A single tryptophan, the only one in its chain, sits beside the largely hydrophobic strands and loops that form this binding site. The target is an SMP-30/Gluconolactonase/LRE-like region domain-containing protein from Phytophthora, possibly just one domain of it, and the binder is a nanobody. All structures and outcomes here are forecasts from a computer model, and real binding may differ.

Target sequence: MFTLAMGIAIDSSDNIYITDQHRVLKFTLTGEMSVVAGGTQGSLNGVGESARFSTPWALTIGSDGDLYVADSDNNCIRKINVTTAEVTTYAGICGTSGATDGLAANATFEMPLAIAAAPDNVFYVMDGPGRQGLRLRKIYTV

Starting nanobody: QVQLVESGGGLVQAGGSLRLSCAASGSIAGAILVGWYRQAPGKQRELVAAILIKDIIFYADSVKGRFTLSRDNAKNTVYLQMNSLKPEDTAVYYCNVGSGAPYWGQGTQVTVSS

A model of the two together, with the target as the first chain:
Amino acid sequence: MFTLAMGIAIDSSDNIYITDQHRVLKFTLTGEMSVVAGGTQGSLNGVGESARFSTPWALTIGSDGDLYVADSDNNCIRKINVTTAEVTTYAGICGTSGATDGLAANATFEMPLAIAAAPDNVFYVMDGPGRQGLRLRKIYTV
Amino acid sequence: QVQLVESGGGLVQAGGSLRLSCAASGSIAGAILVGWYRQAPGKQRELVAAILIKDIIFYADSVKGRFTLSRDNAKNTVYLQMNSLKPEDTAVYYCNVGSGAPYWGQGTQVTVSS
Repeated sequence: MFTLAMGIAIDSSDNIYITDQHRVLKFTLTGEMSVVAGGTQGSLNGVGESARFSTPWALTIGSDGDLYVADSDNNCIRKINVTTAEVTTYAGICGTSGATDGLAANATFEMPLAIAAAPDNVFYVMDGPGRQGLRLRKIYTV
Repeated sequence: QVQLVESGGGLVQAGGSLRLSCAASGSIAGAILVGWYRQAPGKQRELVAAILIKDIIFYADSVKGRFTLSRDNAKNTVYLQMNSLKPEDTAVYYCNVGSGAPYWGQGTQVTVSS
């Protein structure tokens, strides 16, 4: 039934974060909306609306309380510090598609479409050509 | 996959009303977000109104008090009642269920003349 992309996450204060076009939005319990980051299509890191995403498809909240974004058309995983709105590249090489494992900065992804958080800031990512999600990738720290 | 079909647009004089409908091919009862976006010529697509989880309802500041979002789960349909329309409301209106998925339909044109 639910085959649409699920770029929605909810924090412990019931703030709702969604991916919307090339940006991430936040809604509070009172229905107030704000832009967390993004707007212009691209891969530029930065703070708030100075940062760029390209069709972010999914996001999750890590155990650190920050947002982790499957930035699908950029082929990378982005991190948003929810306090400062700083966006950085967490895993993958934005603009480079592939299925290479390795250190987070050297790994490659192809059109990641889903990301899920597990304890201790472990993430599971589904990627693959055409957002078919045929590969399951794990991101962790030792 | 849920398909969404927008209808109810048209040409209306300023101060008039329109009711937009969005028919879904599947159930919307469990949807985390149902809502309406609009895109005016030369502008980015903006979120106009949404029903979110826990029945939180968002309206853009430009439409608060004039637009009313509702849903009929039995008909799998989302409605946008647009009252006191202004020329600035002229746009193509799109509905969405879930997130801002990259698959946008044709939408429904709303044109408000002065």

Residues are numbered sequentially along each chain, without an antibody numbering scheme. Each candidate is built from, and compared with, the parent sequence, meaning the best design so far.

## Position 33

In CDR1, the binder's Leu33 rests against target Ile18. Is p.Leu33Tyr predicted to bind at least as well as the parent sequence?

No, it falls short. The model cannot place this candidate reliably, perhaps because a rigid, hydroxyl-tipped ring fits poorly in the space leucine occupies.

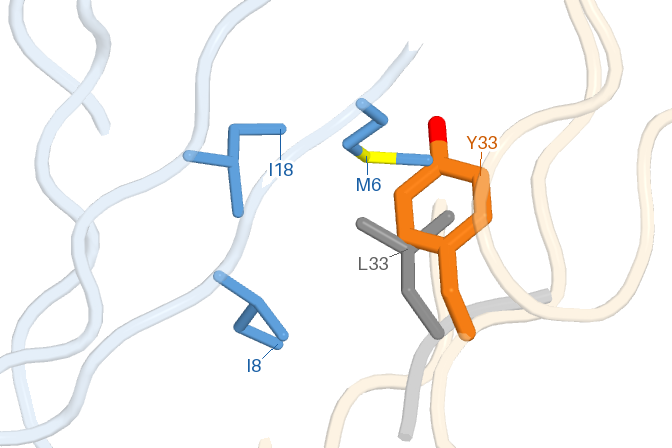
The p.Leu33Tyr site near target Met6, Ile8 and Ile18, with the old side chain gray, the new one orange and target residues blue. Here and below, any dashes link polar atoms that lie close in one sampled model; only those that persist from model to model count as bonds in the text.

## Positions 27 and 102

The binder's Ser27 in CDR1 has no stable contact, while Pro102 in CDR3 leans on target Trp57. Is a candidate with p.Ser27Tyr and p.Pro102His predicted to be better, worse or equivalent?

Equivalent, so neither substitution is kept. Tyr27 also finds no lasting partner. In a shifted pose, His102 lies against target Met6, Gly7 and Ile8 and hydrogen-bonds to the backbone of the first two. Binder Ile32 gains target Ile16, but framework Tyr37 loses its hydrogen bond to target Asp20. Gains and losses may cancel.

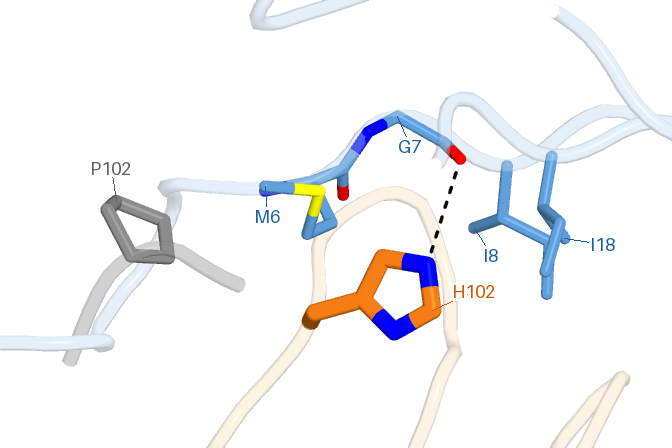
The p.Pro102His site with target Met6, Gly7, Ile8 and Ile18, the old binder overlaid on the new pose.

## Positions 32 and 102

The binder's Ile32 in CDR1 contacts target Met6 and Ile8, and Pro102 still meets target Trp57. Imagine adding p.Ile32Phe and p.Pro102Val: how would affinity compare?

Predicted affinity is much higher, and this becomes the parent sequence. Phe32 keeps both hydrophobic partners. The pose moves, with Val102 settling against target Leu4, Ala5 and Met6. Two backbone-to-backbone hydrogen bonds appear, from Val102 to target Leu4 and from binder Gly100 to target Met6. Valine has the backbone NH that proline lacks, and phenylalanine offers more nonpolar surface, so either substitution could contribute.

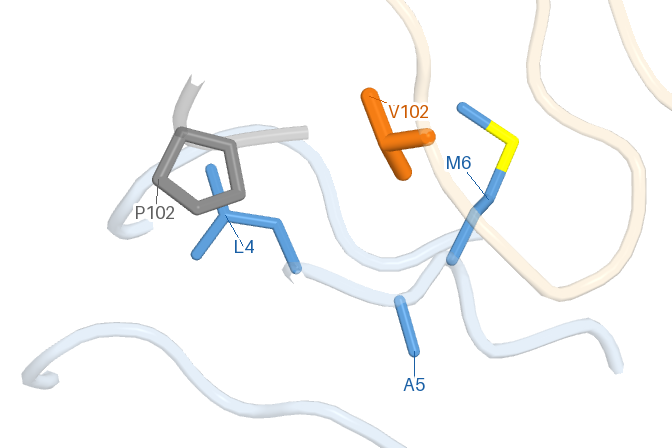
The p.Pro102Val site with target Leu4, Ala5 and Met6, the old binder overlaid on the new pose.

## Positions 58 and 100

The binder's Phe58 in CDR2 sits against target Phe27 and Met33, and Gly100 in CDR3 bonds to the target Met6 backbone. Would one anticipate weaker binding with p.Phe58Trp and p.Gly100Val?

Yes, weaker binding is predicted. Trp58 retains both partners, but Val100 has no consistent contact. As the pose shifts, binder Trp104 takes over target Leu4 from Val102, and Ile53 leaves target Ile8. Losing both CDR3 backbone pairings may explain the decline, though the substitutions are not tested separately.

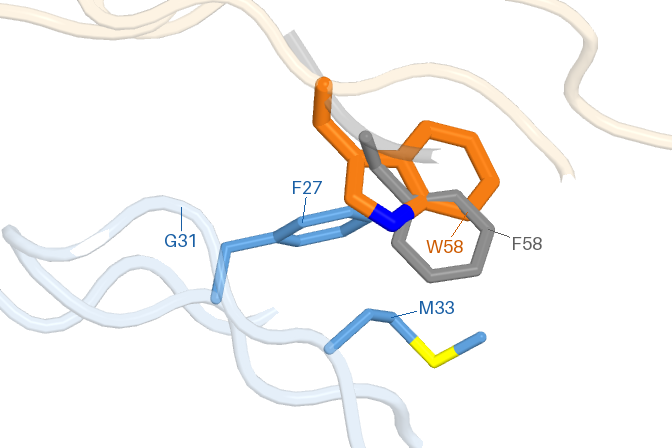
The p.Phe58Trp site with target Phe27, Gly31 and Met33.

## Positions 33 and 100

Binder Leu33 now touches target Met6, the residue whose backbone pairs with Gly100. Which way does affinity move with p.Leu33Ile and p.Gly100Arg?

Sharply downward, the model predicts. Ile33 only grazes target Ile8, and Arg100 holds on to nothing. The altered pose brings binder Tyr94 to target Phe2, but separates Val102 from target Leu4 and Ile53 from target Ile8. The loop may need glycine's flexibility, although isoleucine's different branching could also hurt.

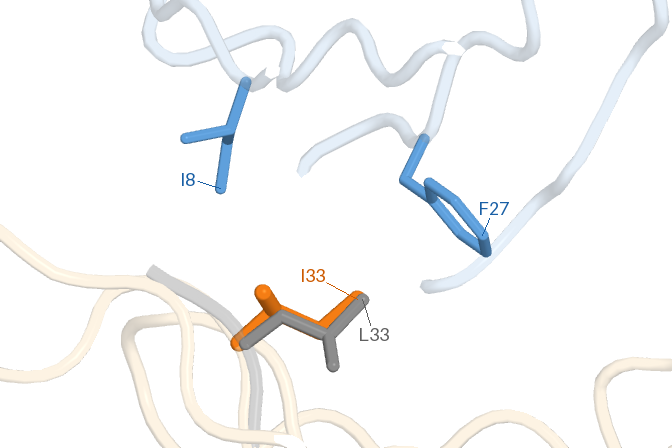
The p.Leu33Ile site with target Ile8 and Phe27, the old binder overlaid on the new pose.

## Positions 54 and 56

In CDR2, binder Lys54 brushes target Ile10, Asp14 and Leu29, while Ile56 nestles against target Ile16 and Leu29. What is the expected outcome of p.Lys54Asn with p.Ile56Tyr?

Probably greatly diminished binding, and no dependable pose emerges. Asparagine removes a positive charge near the target's aspartate, and tyrosine may crowd an aliphatic patch.

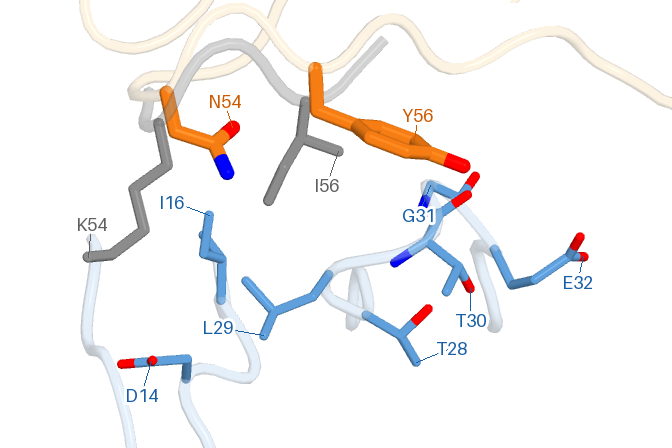
The p.Lys54Asn and p.Ile56Tyr variant overlaid on the earlier pose, near target Asp14, Ile16 and Leu29.

## Positions 32 and 98

The binder's Phe32 covers target Met6 and Ile8, and Gly98 in CDR3 just reaches target Met6. Does a candidate with p.Phe32Arg and p.Gly98Gln at least match the parent sequence?

No, its predicted binding falls far short, and its placement is uncertain. Burying arginine's charge among hydrophobic residues is plausibly costly, and glutamine may not fit where glycine does.

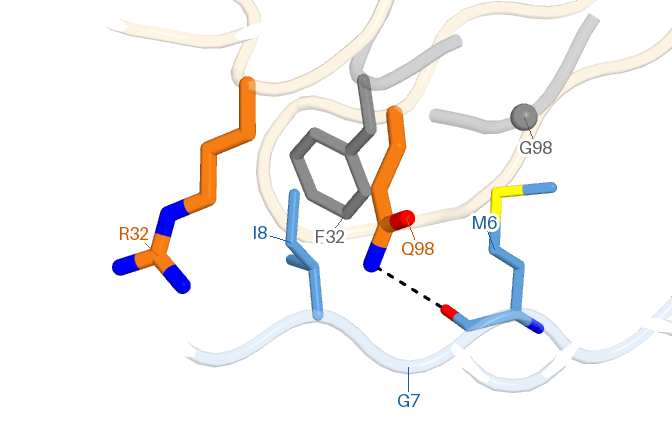
The p.Phe32Arg and p.Gly98Gln sites with target Met6, Gly7 and Ile8.

## Positions 52 and 101

Binder Leu52 in CDR2 presses on target Phe27, while Ala101 in CDR3 skims target Thr3, Leu4 and Ala5. How does p.Leu52Tyr with p.Ala101Ile rate: better, worse or equivalent?

Much worse in the prediction, which settles on no trustworthy arrangement. Both substitutions add bulk close to the target, so either could cause crowding.

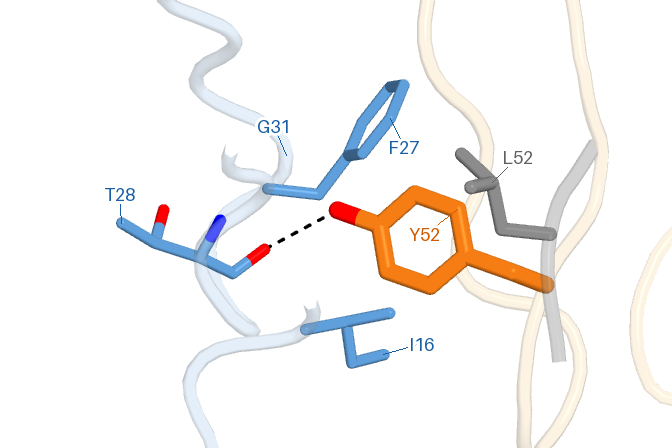
The p.Leu52Tyr site with target Ile16, Phe27, Thr28 and Gly31.

## Position 56

The binder's Ile56 lies against target Ile16 and Leu29. Suppose the only difference is p.Ile56Val: how would affinity compare?

Predicted affinity is higher, and the substitution joins the parent sequence. Val56 keeps both contacts, and neighbouring Lys54 now rests properly on target Leu29. Removing one carbon may let CDR2 sit more snugly while staying hydrophobic.

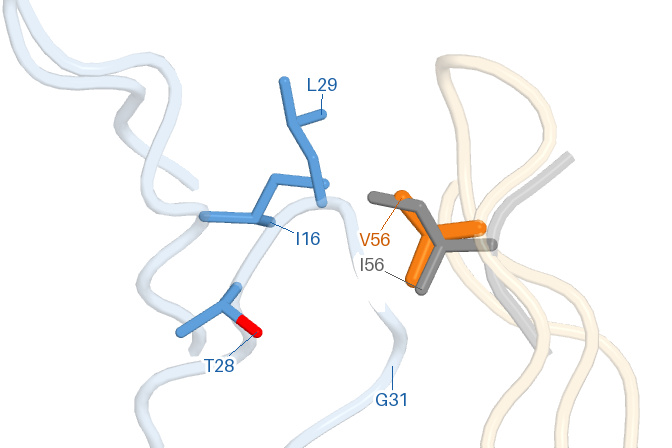
The p.Ile56Val site with target Ile16, Thr28, Leu29 and Gly31.

## Position 102

Binder Val102 contacts target Leu4, Ala5 and Met6 and pairs with the Leu4 backbone. Should p.Val102Pro be expected to weaken binding?

Yes, weaker binding is anticipated. The pose shifts and proline returns to target Trp57. The Leu4 pairing disappears, as do the links from binder Gly100 and Leu33 to target Met6. In this parent sequence, valine appears to help hold CDR3 alongside the target's N-terminal stretch.

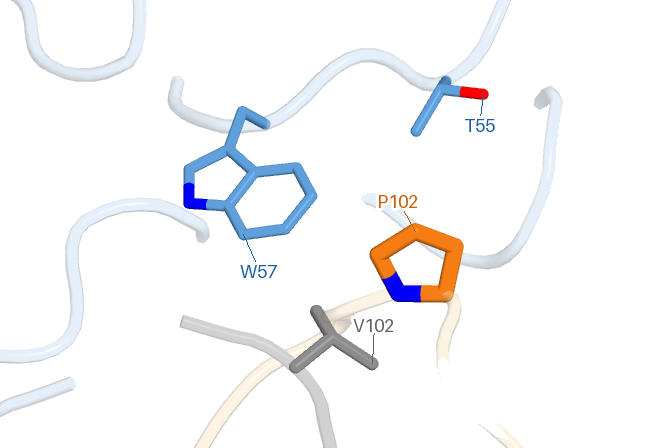
The p.Val102Pro site with target Thr55 and Trp57, the old binder overlaid on the new pose.

## Positions 52 and 57

In CDR2, binder Leu52 meets target Phe27, and Ile57 lightly touches target Gly31. In which direction do p.Leu52Phe and p.Ile57Asn take affinity?

Steeply downward in the model, with no convincing pose. This is another aromatic ring at position 52 that fares badly, suggesting limited room, but each comes with a second substitution that could be responsible.

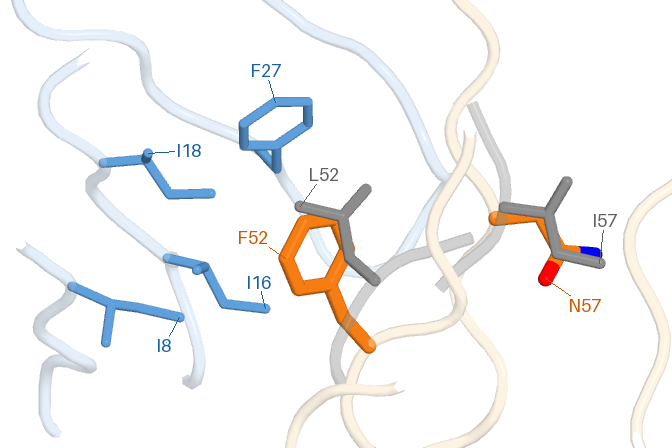
The p.Leu52Phe and p.Ile57Asn sites with target Ile8, Ile16, Ile18 and Phe27.

## Position 56 again

The binder's Val56 is in contact with target Ile16 and Leu29. What binding outcome is expected from p.Val56His?

Probably much weaker binding, and the model cannot say where the nanobody sits. A larger, polar ring seems ill suited to this greasy patch, consistent with valine outperforming isoleucine and with the poor result for the tyrosine-containing candidate.

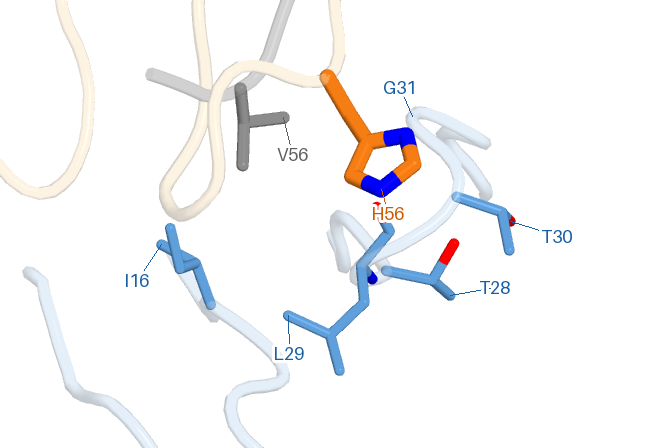
The p.Val56His site with target Ile16, Leu29 and Gly31.

## Position 102 again

Binder Val102 still lines target Leu4, Ala5 and Met6, with a backbone bond to Leu4. Does p.Val102Tyr clear the bar set by the parent sequence?

No, it is predicted to bind less well. Tyr102 keeps target Ala5 and Met6 but loses Leu4, while binder Leu33 and Gly100 lose their hold on target Met6. Tyrosine has a backbone NH too, so side-chain shape seems to matter for this pairing.

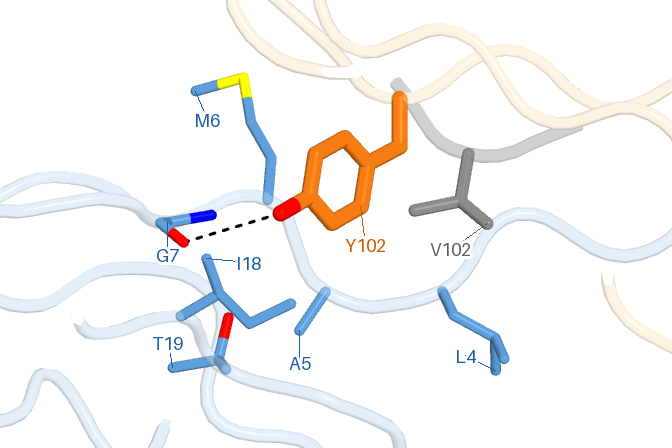
The p.Val102Tyr site with target Leu4, Ala5, Met6 and Ile18.

## Positions 53 and 100

The binder's Ile53 in CDR2 touches target Ile8 and Ile10, and Gly100 pairs with the target Met6 backbone. Is p.Ile53Leu with p.Gly100Tyr better, worse or equivalent?

Far worse, by prediction. Leu53 keeps target Ile10 but trades Ile8 for Ile16, and binder Lys54 slips off target Asp14 and Leu29. Tyr100 makes no persistent contact. Both loops appear disturbed, so neither substitution can be singled out.

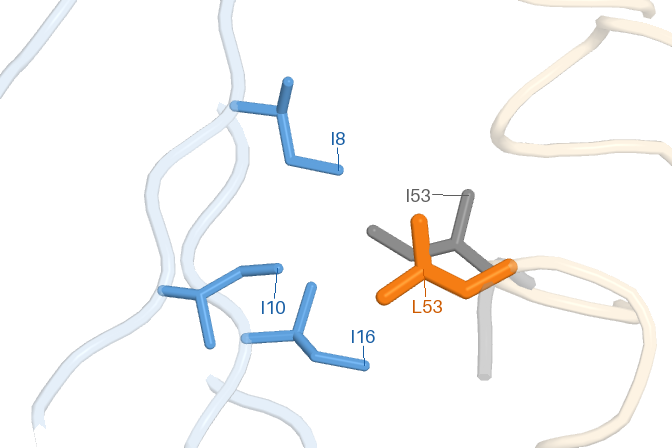
The p.Ile53Leu site with target Ile8, Ile10 and Ile16.

## Positions 99 and 102

In CDR3, binder Ser99 has no regular partner, while Val102 lies along target Leu4, Ala5 and Met6, bonded to the Leu4 backbone. Picture a candidate with p.Ser99Asp and p.Val102Pro: how would its affinity compare?

Modelled affinity is much higher, and both substitutions are carried forward. In a new pose, Pro102 contacts target Met1 and Trp57. Binder Phe32 gains target Ala5 and Gly7, Leu33 moves from target Met6 to Ala5, and Gly100 gives up its backbone bond.

Proline alone lowers predicted binding in the same parent sequence, so Asp99 makes the difference, at least alongside proline. It has no stable target contact to explain this, and may instead influence the loop's shape.

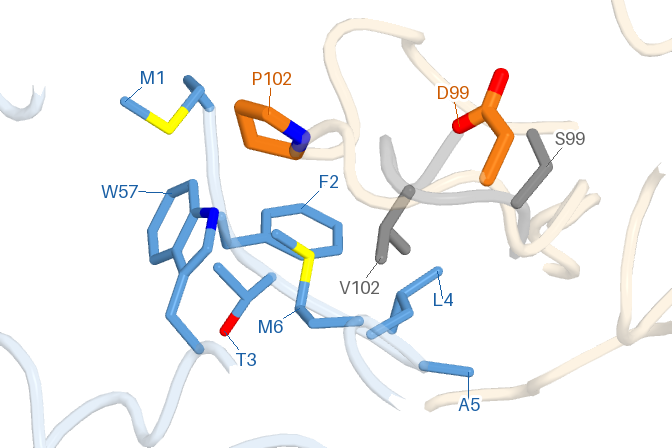
The p.Ser99Asp and p.Val102Pro sites with target Met1 through Met6 and Trp57.

## Positions 54 and 100

Binder Lys54 now lies against target Ile10, Asp14 and Leu29, forming a salt bridge with Asp14, while Gly100 grazes target Met6 and Trp57. Would one anticipate weaker binding from p.Lys54Tyr with p.Gly100Val?

Yes, far weaker binding is predicted. Tyr54 retains only target Ile10, and Val100 engages nothing steadily. Binder Leu33 and Tyr37 lose target Ala5, and Arg45 loses its hydrogen bond to target Gln21. The missing salt bridge and a less flexible CDR3 may both contribute.

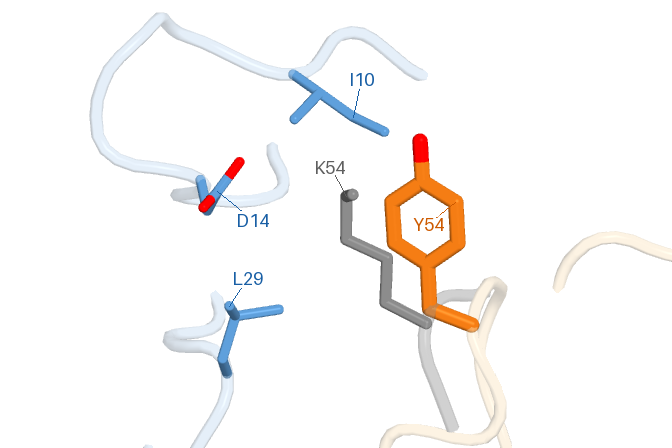
The p.Lys54Tyr site with target Ile10, Asp14 and Leu29.

## What the target asks of a binder

The best design overall carries p.Ile32Phe, p.Ile56Val and p.Ser99Asp, with the original proline back at position 102. Its interface is modelled with confidence, and its predicted binding is far better than the starting nanobody's.

Final sequence: QVQLVESGGGLVQAGGSLRLSCAASGSIAGAFLVGWYRQAPGKQRELVAAILIKDVIFYADSVKGRFTLSRDNAKNTVYLQMNSLKPEDTAVYYCNVGDGAPYWGQGTQVTVSS

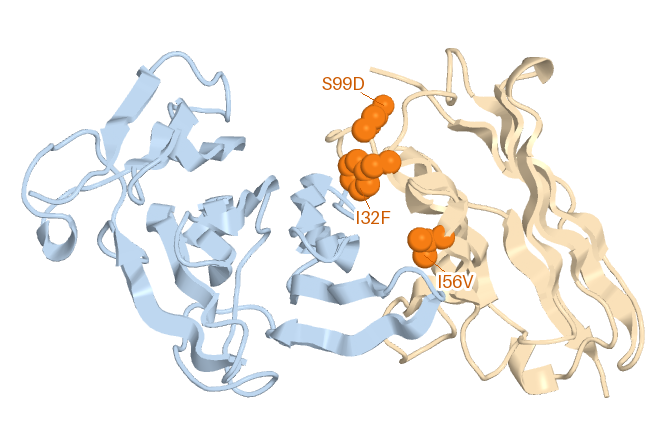
The final complex, with the target pale blue, the binder pale orange and side chains that differ from the start as orange spheres.

The predictions favor a closely fitted hydrophobic interface. In CDR1, Phe32 spans target Ala5 through Ile8 and Ile18, with Leu33 on target Ala5. CDR2 supplies aliphatic Leu52, Ile53 and compact Val56 against target Ile8, Ile10, Ile16, Phe27 and Leu29, plus aromatic Phe58 against target Phe27 and Met33.

Polar contacts complete the modelled fit: binder Lys54 pairs with target Asp14, Tyr37 with target Asp20, and Arg45 with target Gln21. Binder Tyr37 and Asn96 bond to the target Ala5 backbone, and Tyr103 to that of target Phe2. At position 102, the predictions favor valine when Ser99 is present, but favor proline with Asp99 most of all.

They argue against tyrosine at binder position 33 and histidine at 56. Less certainly, because these substitutions come only in pairs, they also advise against a charge at 32, an aromatic ring at 52, and replacing Lys54 or Gly100.